# Shaping a minibinder for an Hpt domain

The starting design is an 89-residue minibinder: MSKREKLRELRRQAGGYNIRLVAFIMILERYLSEGSNRFPAEGMRERLREYRDDVDEDERDVRAIIDELLEIVEEIIDEAEEEYEAANQ

Its target is an Hpt domain protein from Planctomycetes bacterium K23_9: MTVAASPKSESIIDIDQALTFTGGDPEMLLSVAELFSEEGPLQLQAIGQSIDDVDAAGIQRTAHQLKGSVVIFGADRTAKAALDVEMMARSGDLSEISNAWMALQSEMKKLFAELKELPDRLASSNEDQIK

Predicted complex (target, then binder):
């Protein structure tokens, strides 16, 4: 029942961890994913605006909040990218902020794409009974 | 104030953009409206305590909301224990 056998096709979302957050309830997880799909782009936009404004405190605050949001889905790669932005702002050294920002945007794009596929992944996972 | 009314107010305080906080509120709202036995209130308490530990010093409003959510969860746990004891008399 595998579509892909390559490690490079590993998902951004950790479904088992995300289900743990919602008490094992796939319908609630889909509702939370819907919330994130609606609000996550706004959080990302706020980070970009703070970077444009060269507002280190704003970058720190908004990146920290986005990091907390993606933890819901066990999205460790995305959380690490947000943490990099947050830590640069916290230290006051923004010399690499453009690179960190581009990396975060790239990881968020992948996460959004996986969220669109989440209903199909949950349907397949439940039917197969992960044992 | 009822748990449902309190959650409605906390949702308003959290705003739409604090996704992690709103997700906890949504889960509690569903539990209270449906009375689902599938929601483990003790697990929710643990997750909220972890979130509280992750809150930055300058996010006092978020911490205050988490504390109020924890109070609601504690009431749910206490009520469930009282119902269990009554059924086993």
């Amino acid at each position: 029942m595998t579509v892909a056998a390559s490690p490079k096709s590993e998902s951004i979302i950790d479904i088992d961890q995300a289900l743990t957050f919602t008490g094992g309830d796939p319908e609630m997880l889909l509702s939370v994913a819907e919330l994130f799909s609606e609000e996550g782009p706004l959080q990302l936009q706020a980070i970009g605006q703070s970077i444009d404004d060269v507002d280190a405190a704003g970058i720190q605050r908004t990146a920290h909040q986005l990091k907390g949001s993606v933890v819901i889905f066990g999205a460790d790669r995305t959380a690490k990218a947000a943490l990099d932005v947050e830590m640069m702002a916290r230290s006051g050294d923004l010399s690499e902020i453009s690179n960190a920002w581009m990396a975060l945007q790239s990881e968020m794009k992948k996460l959004f794409a996986e969220l669109k596929e989440l209903p199909d992944r949950l349907a397949s996972s439940n039917e197969d009974q992960i044992k | 104030m009822s748990k449902r009314e309190k959650l409605r107010e906390l949702r308003r305080q959290a705003g739409g953009y604090n996704i992690r906080l709103v997700a906890f509120i949504m889960i509690l709202e569903r539990y209270l409206s449906e009375g689902s036995n599938r929601f483990p209130a003790e697990g929710m308490r643990e997750r909220l305590r972890e979130y509280r530990d992750d809150v930055d010093e300058d996010e006092r409003d978020v911490r205050a909301i988490i504390d109020e959510l924890l109070e609601i969860v504690e009431e749910i746990i206490d009520e469930a224990e009282e119902e269990y004891e009554a059924a086993n008399q």

All structures and binding effects described here are inferred by computation, not observed in experiments.

The binder lays its second helix across the target. Binder I19 nestles among target L35, F36, E39, Q43 and S69, while binder A23, F24 and I27 gather around target F21. Binder R30 forms salt bridges with target D25 and E27, and a loop brings binder D56 against target H64.

Each round edits the current lead, the best design so far, and is compared with it. Residues belong to the binder unless marked as the target's.

## Round 1: What does Y17G + D56F do?

Prediction: The design ranks far higher and becomes the current lead. G17 keeps the backbone hydrogen bond to target Q43 and adds one to target Q65. F56 lies against target R61 and H64, removing a negative charge near target E86. Nearby, D54 gains a hydrogen bond to target H64, and D58 a salt bridge to target R61. A more flexible backbone and reduced repulsion may both contribute.

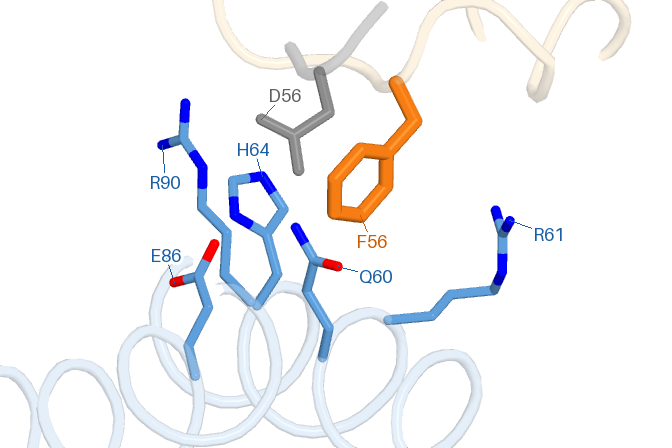
D56F is shown near target Q60, R61, H64 and E86, with the old side chain gray, the new one orange and target residues blue. Each close-up shows one of several predicted models, with close polar atoms joined by dashes; the text goes by what most predictions agree on, which may be fewer bonds.

## Round 2: How does F39Y + D54N fare?

Prediction: It scores far below the current lead. Neither ring at loop position 39 holds a steady contact. In the third helix, N54 keeps the backbone hydrogen bond to target H64 but loses aspartate's additional bond, suggesting that this histidine prefers a carboxylate partner.

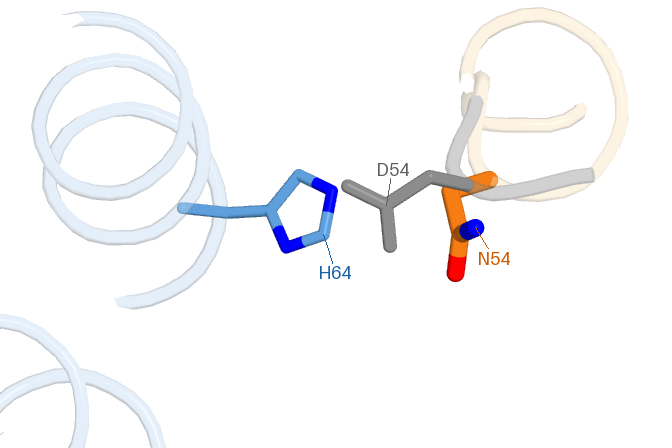
D54N is shown beside target H64.

## Round 3: What follows from I27Y + R30K?

Prediction: The variant ranks lower. Y27 still meets target M28 but trades target F21 and T22 for G23. K30 preserves both salt bridges, so the bulky tyrosine's fit seems the likelier problem.

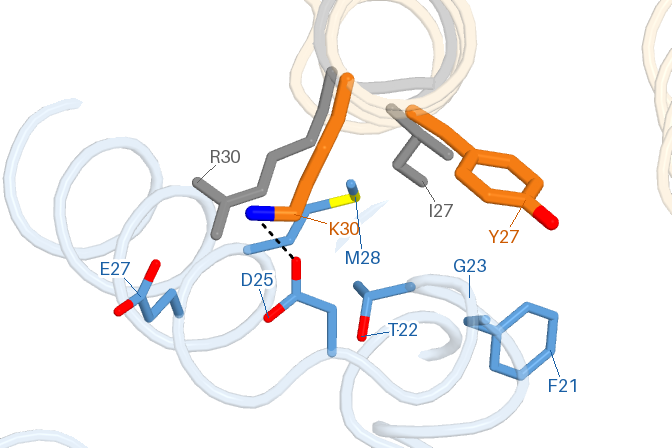
I27Y + R30K is shown with target F21, T22, G23, D25, E27 and M28.

## Round 4: Where does I19D + D58E rank?

Prediction: It ranks far lower. D19 hydrogen-bonds to target Q43 and S69 but leaves target F36, and placing a charge in this partly hydrophobic site is probably costly. E58, though still acidic, loses the salt bridge to target R61. Either edit could account for the drop.

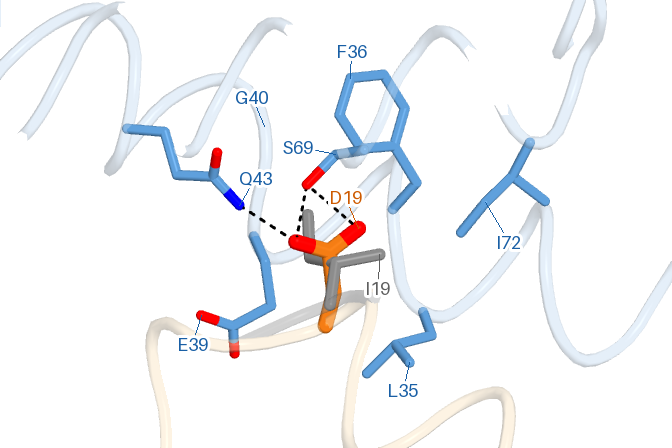
I19D is shown among target L35, F36, E39, Q43 and S69.

## Round 5: What is the effect of A23L + F56Y?

Prediction: The predicted effect is negative. L23 reaches beyond target V32 to T22, M28 and I72, and Y56 adds hydrogen bonds to target Q60 and E86. However, F24 and I27 both part from target F21. The larger leucine may prop the helix away from that ring.

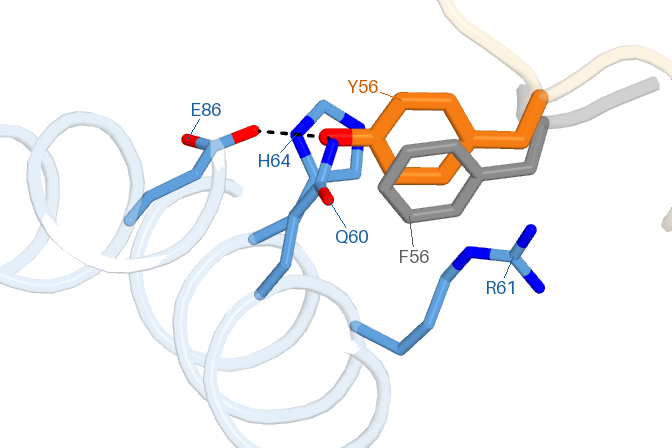
F56Y is shown with target Q60, R61, H64 and E86.

## Round 6: How does F24S + F39S compare?

Prediction: It scores about level with the current lead, which stays in place. S24 gives up the contact with target F21, as does I27, while position 39 still has no steady partner. Neither binder phenylalanine appears essential in this setting.

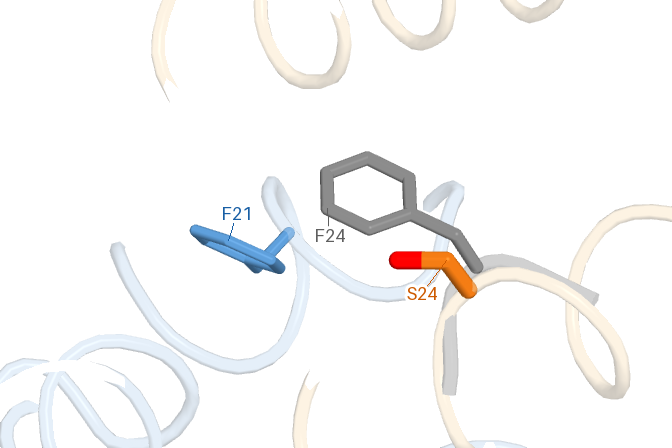
F24S is shown beside target F21.

## Round 7: What happens with G16K + I27V?

Prediction: This pair ranks higher and is carried forward. In the loop, K16 rests against target E39, which glycine only grazed, plausibly complementing its negative charge. The smaller V27 retains target F21, T22 and M28, and A23 regains a contact with target F21. Valine may let the helix settle more comfortably, though the two contributions cannot be separated.

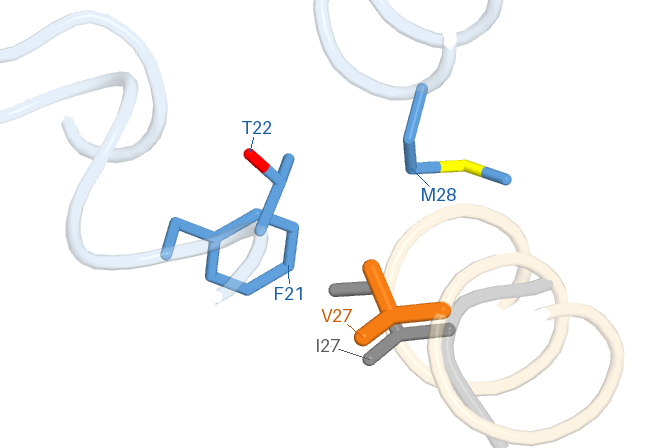
I27V is shown with target F21, T22 and M28.

## Round 8: What does V27L + P40I do?

Prediction: The design scores far below the current lead. V27 had met target F21, T22 and M28, and P40 target G23, but the variant cannot be placed reliably on the target. Leucine's different branching or the loss of proline's rigidity might matter; there are no dependable new contacts to judge by.

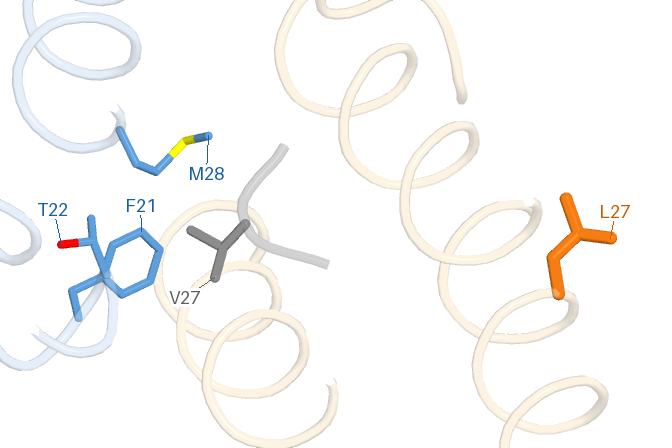
V27L is overlaid on the earlier design's pose beside target F21, T22 and M28.

## Round 9: How does G43Y + R47F fare?

Prediction: It scores above the current lead and replaces it. Where glycine had no steady partner, Y43 meets target T20 and F21. F47 keeps arginine's contact with target F21 and adds target I72, while M44 also reaches target F21. Together, the edits seem to give the third helix a hydrophobic face that encloses this ring.

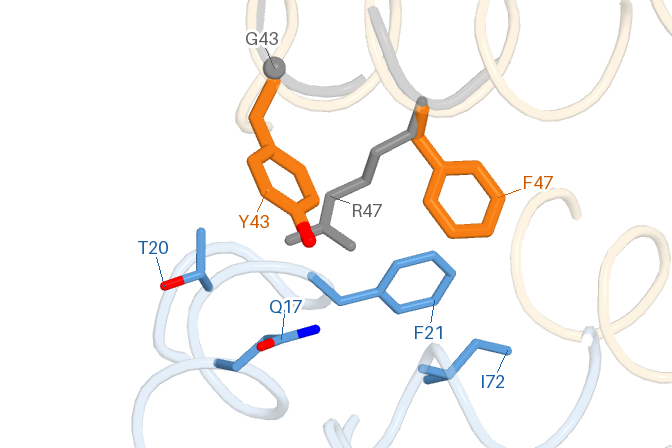
G43Y + R47F is shown with target Q17, T20, F21 and I72.

## Round 10: What comes of Y31F + S36A?

Prediction: The variant ranks lower. Neither position steadily touches the target, with or without its hydroxyl. Elsewhere, M26 leaves target L35, P40 leaves target G23, and target T20 switches from binder Y43 to F47. These indirect shifts offer no clear explanation.

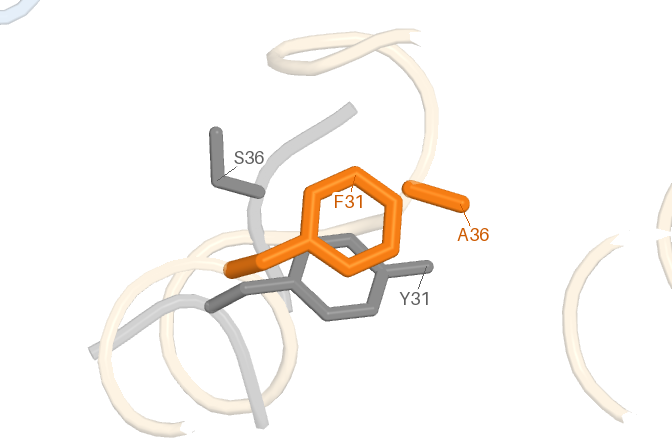
Y31F + S36A is shown with no target residue near enough to draw.

## Round 11: Where does A23M + R38L rank?

Prediction: It ranks far lower. M23 keeps alanine's partners and extends to target F36, I72 and F73, while position 38 remains peripheral. Meanwhile, K16 loses target E39, G17 its bond to target Q43, and Y43 its contact with target F21. As with leucine, extra bulk at position 23 may unseat the surrounding interface.

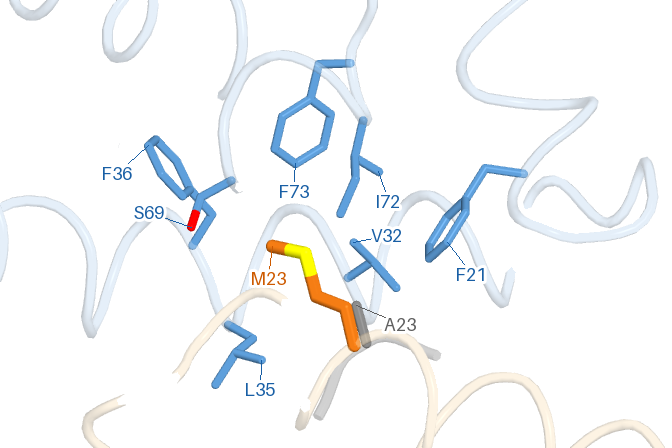
A23M is shown among target F21, V32, F36, I72 and F73.

## Round 12: What is the effect of I19V + M44L?

Prediction: The predicted effect is negative. The shorter V19 no longer reaches target Q43, and L44 only brushes target F21, which Y43 also leaves. Both edits preserve hydrophobic character, so reach and shape probably matter too.

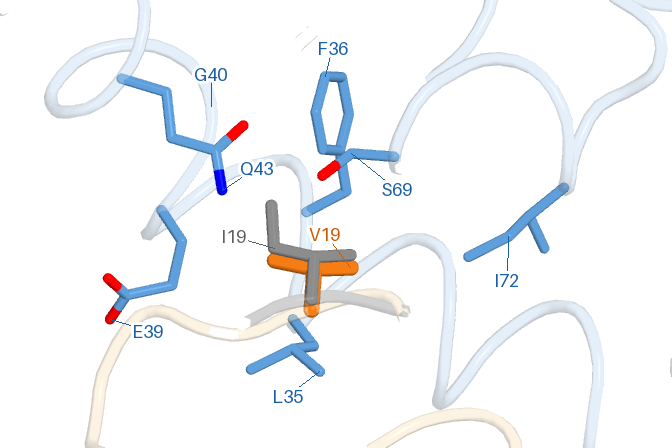
I19V is shown among target L35, F36, E39, Q43 and S69.

## Round 13: How does F24L + F56I compare?

Prediction: This pair scores far below the current lead. L24 still touches target F21, although V27 no longer does. I56 keeps target R61 and H64 but misses target Q60, which F56 reaches in the current lead. Since position 24 tolerated serine earlier, losing the flat ring at 56 is the likelier cause.

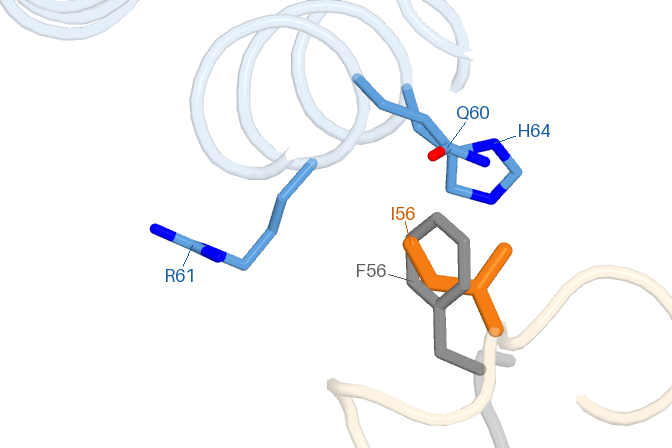
F56I is shown with target Q60, R61 and H64.

## Round 14: What happens with G17R + V22L?

Prediction: The design ranks lower. R17 maintains the backbone hydrogen bonds to target Q43 and Q65, and L22, like valine, sits against target L35. K16 loses target E39, but the contacts otherwise do little to explain the decline.

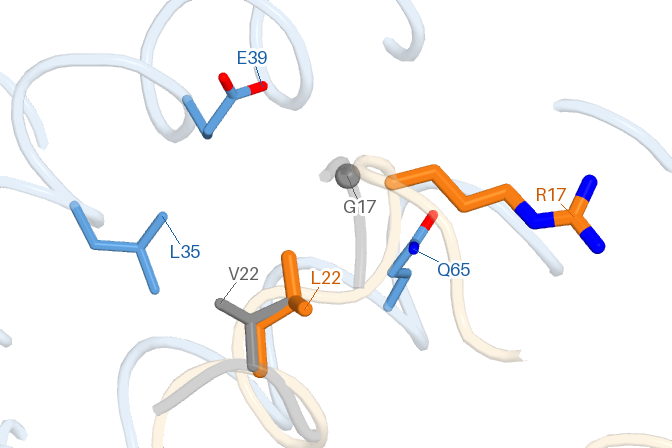
G17R + V22L is shown with target L35, E39 and Q65.

## Round 15: What follows from K16R + P40L?

Prediction: It scores below the current lead. R16 gains salt bridges to target E38 and E39, and L40 keeps proline's contact with target G23. Yet M26, M44 and F47 lose target L35, F21 and I72, respectively. The lost hydrophobic packing may outweigh the new charge pairs.

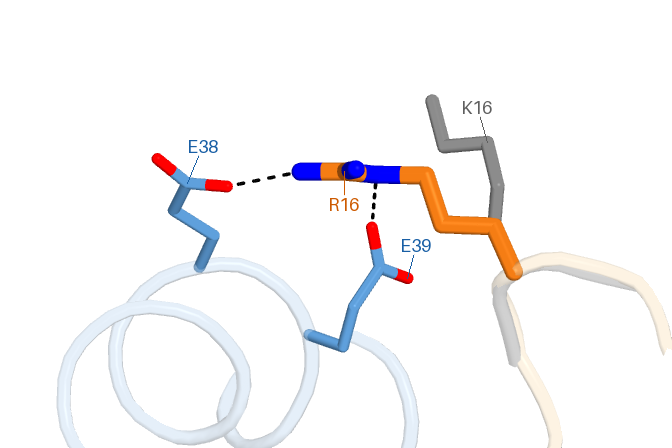
K16R is shown beside target E38 and E39.

## Round 16: What does K16A + I19N do?

Prediction: The predicted effect is strongly negative. A16 scarcely reaches lysine's partner, target E39. N19 hydrogen-bonds to target Q43 but abandons target L35, F36 and S69. Together with the aspartate variant, this suggests that polarity suits position 19 poorly even without a charge.

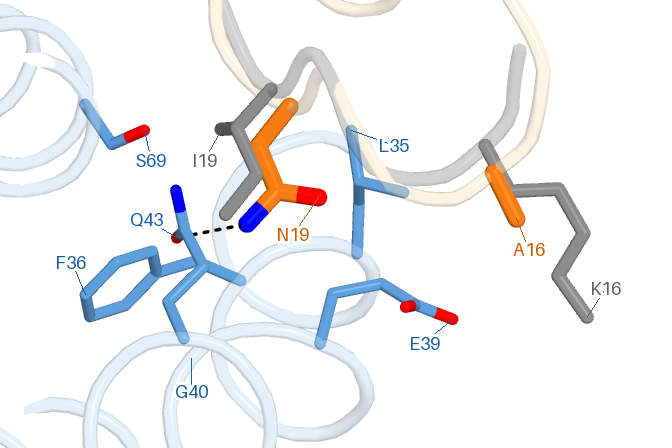
K16A + I19N is shown with target L35, F36, E39, Q43 and S69.

## The resulting design and what the target wants

The overall best is the design from round 9: MSKREKLRELRRQAGKGNIRLVAFIMVLERYLSEGSNRFPAEYMREFLREYRDDVFEDERDVRAIIDELLEIVEEIIDEAEEEYEAANQ

It carries G16K + Y17G + I27V + G43Y + R47F + D56F, ranks far higher than the start, and has a confidently predicted interface.

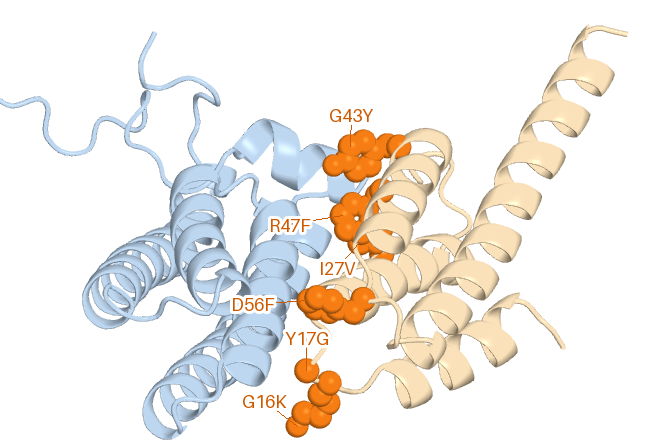
The final complex is shown with the target pale blue, the binder pale orange and side chains that differ from the start as orange spheres.

Because every edit came in a pair, preferences at single positions remain inferences. Along the second helix, the predictions favor closely fitted hydrophobic side chains: isoleucine at 19 against target L35 and F36, a small alanine at 23, and valine at 27. On the third helix, they favor aromatic rings at 43 and 47, joining M44 around target F21.

At the edges, they favor lysine at 16 beside target E39, glycine at 17, proline at 40, and phenylalanine at 56 across target Q60, R61 and H64. R30, D54 and D58 supply polar partners for target D25, H64 and R61, respectively.

The predictions disfavor polar residues at 19, added bulk at 23, leucine or tyrosine at 27, and an acidic or branched side chain at 56. They also disfavor variants that gain contacts at one spot while loosening the packing around target F21 and L35.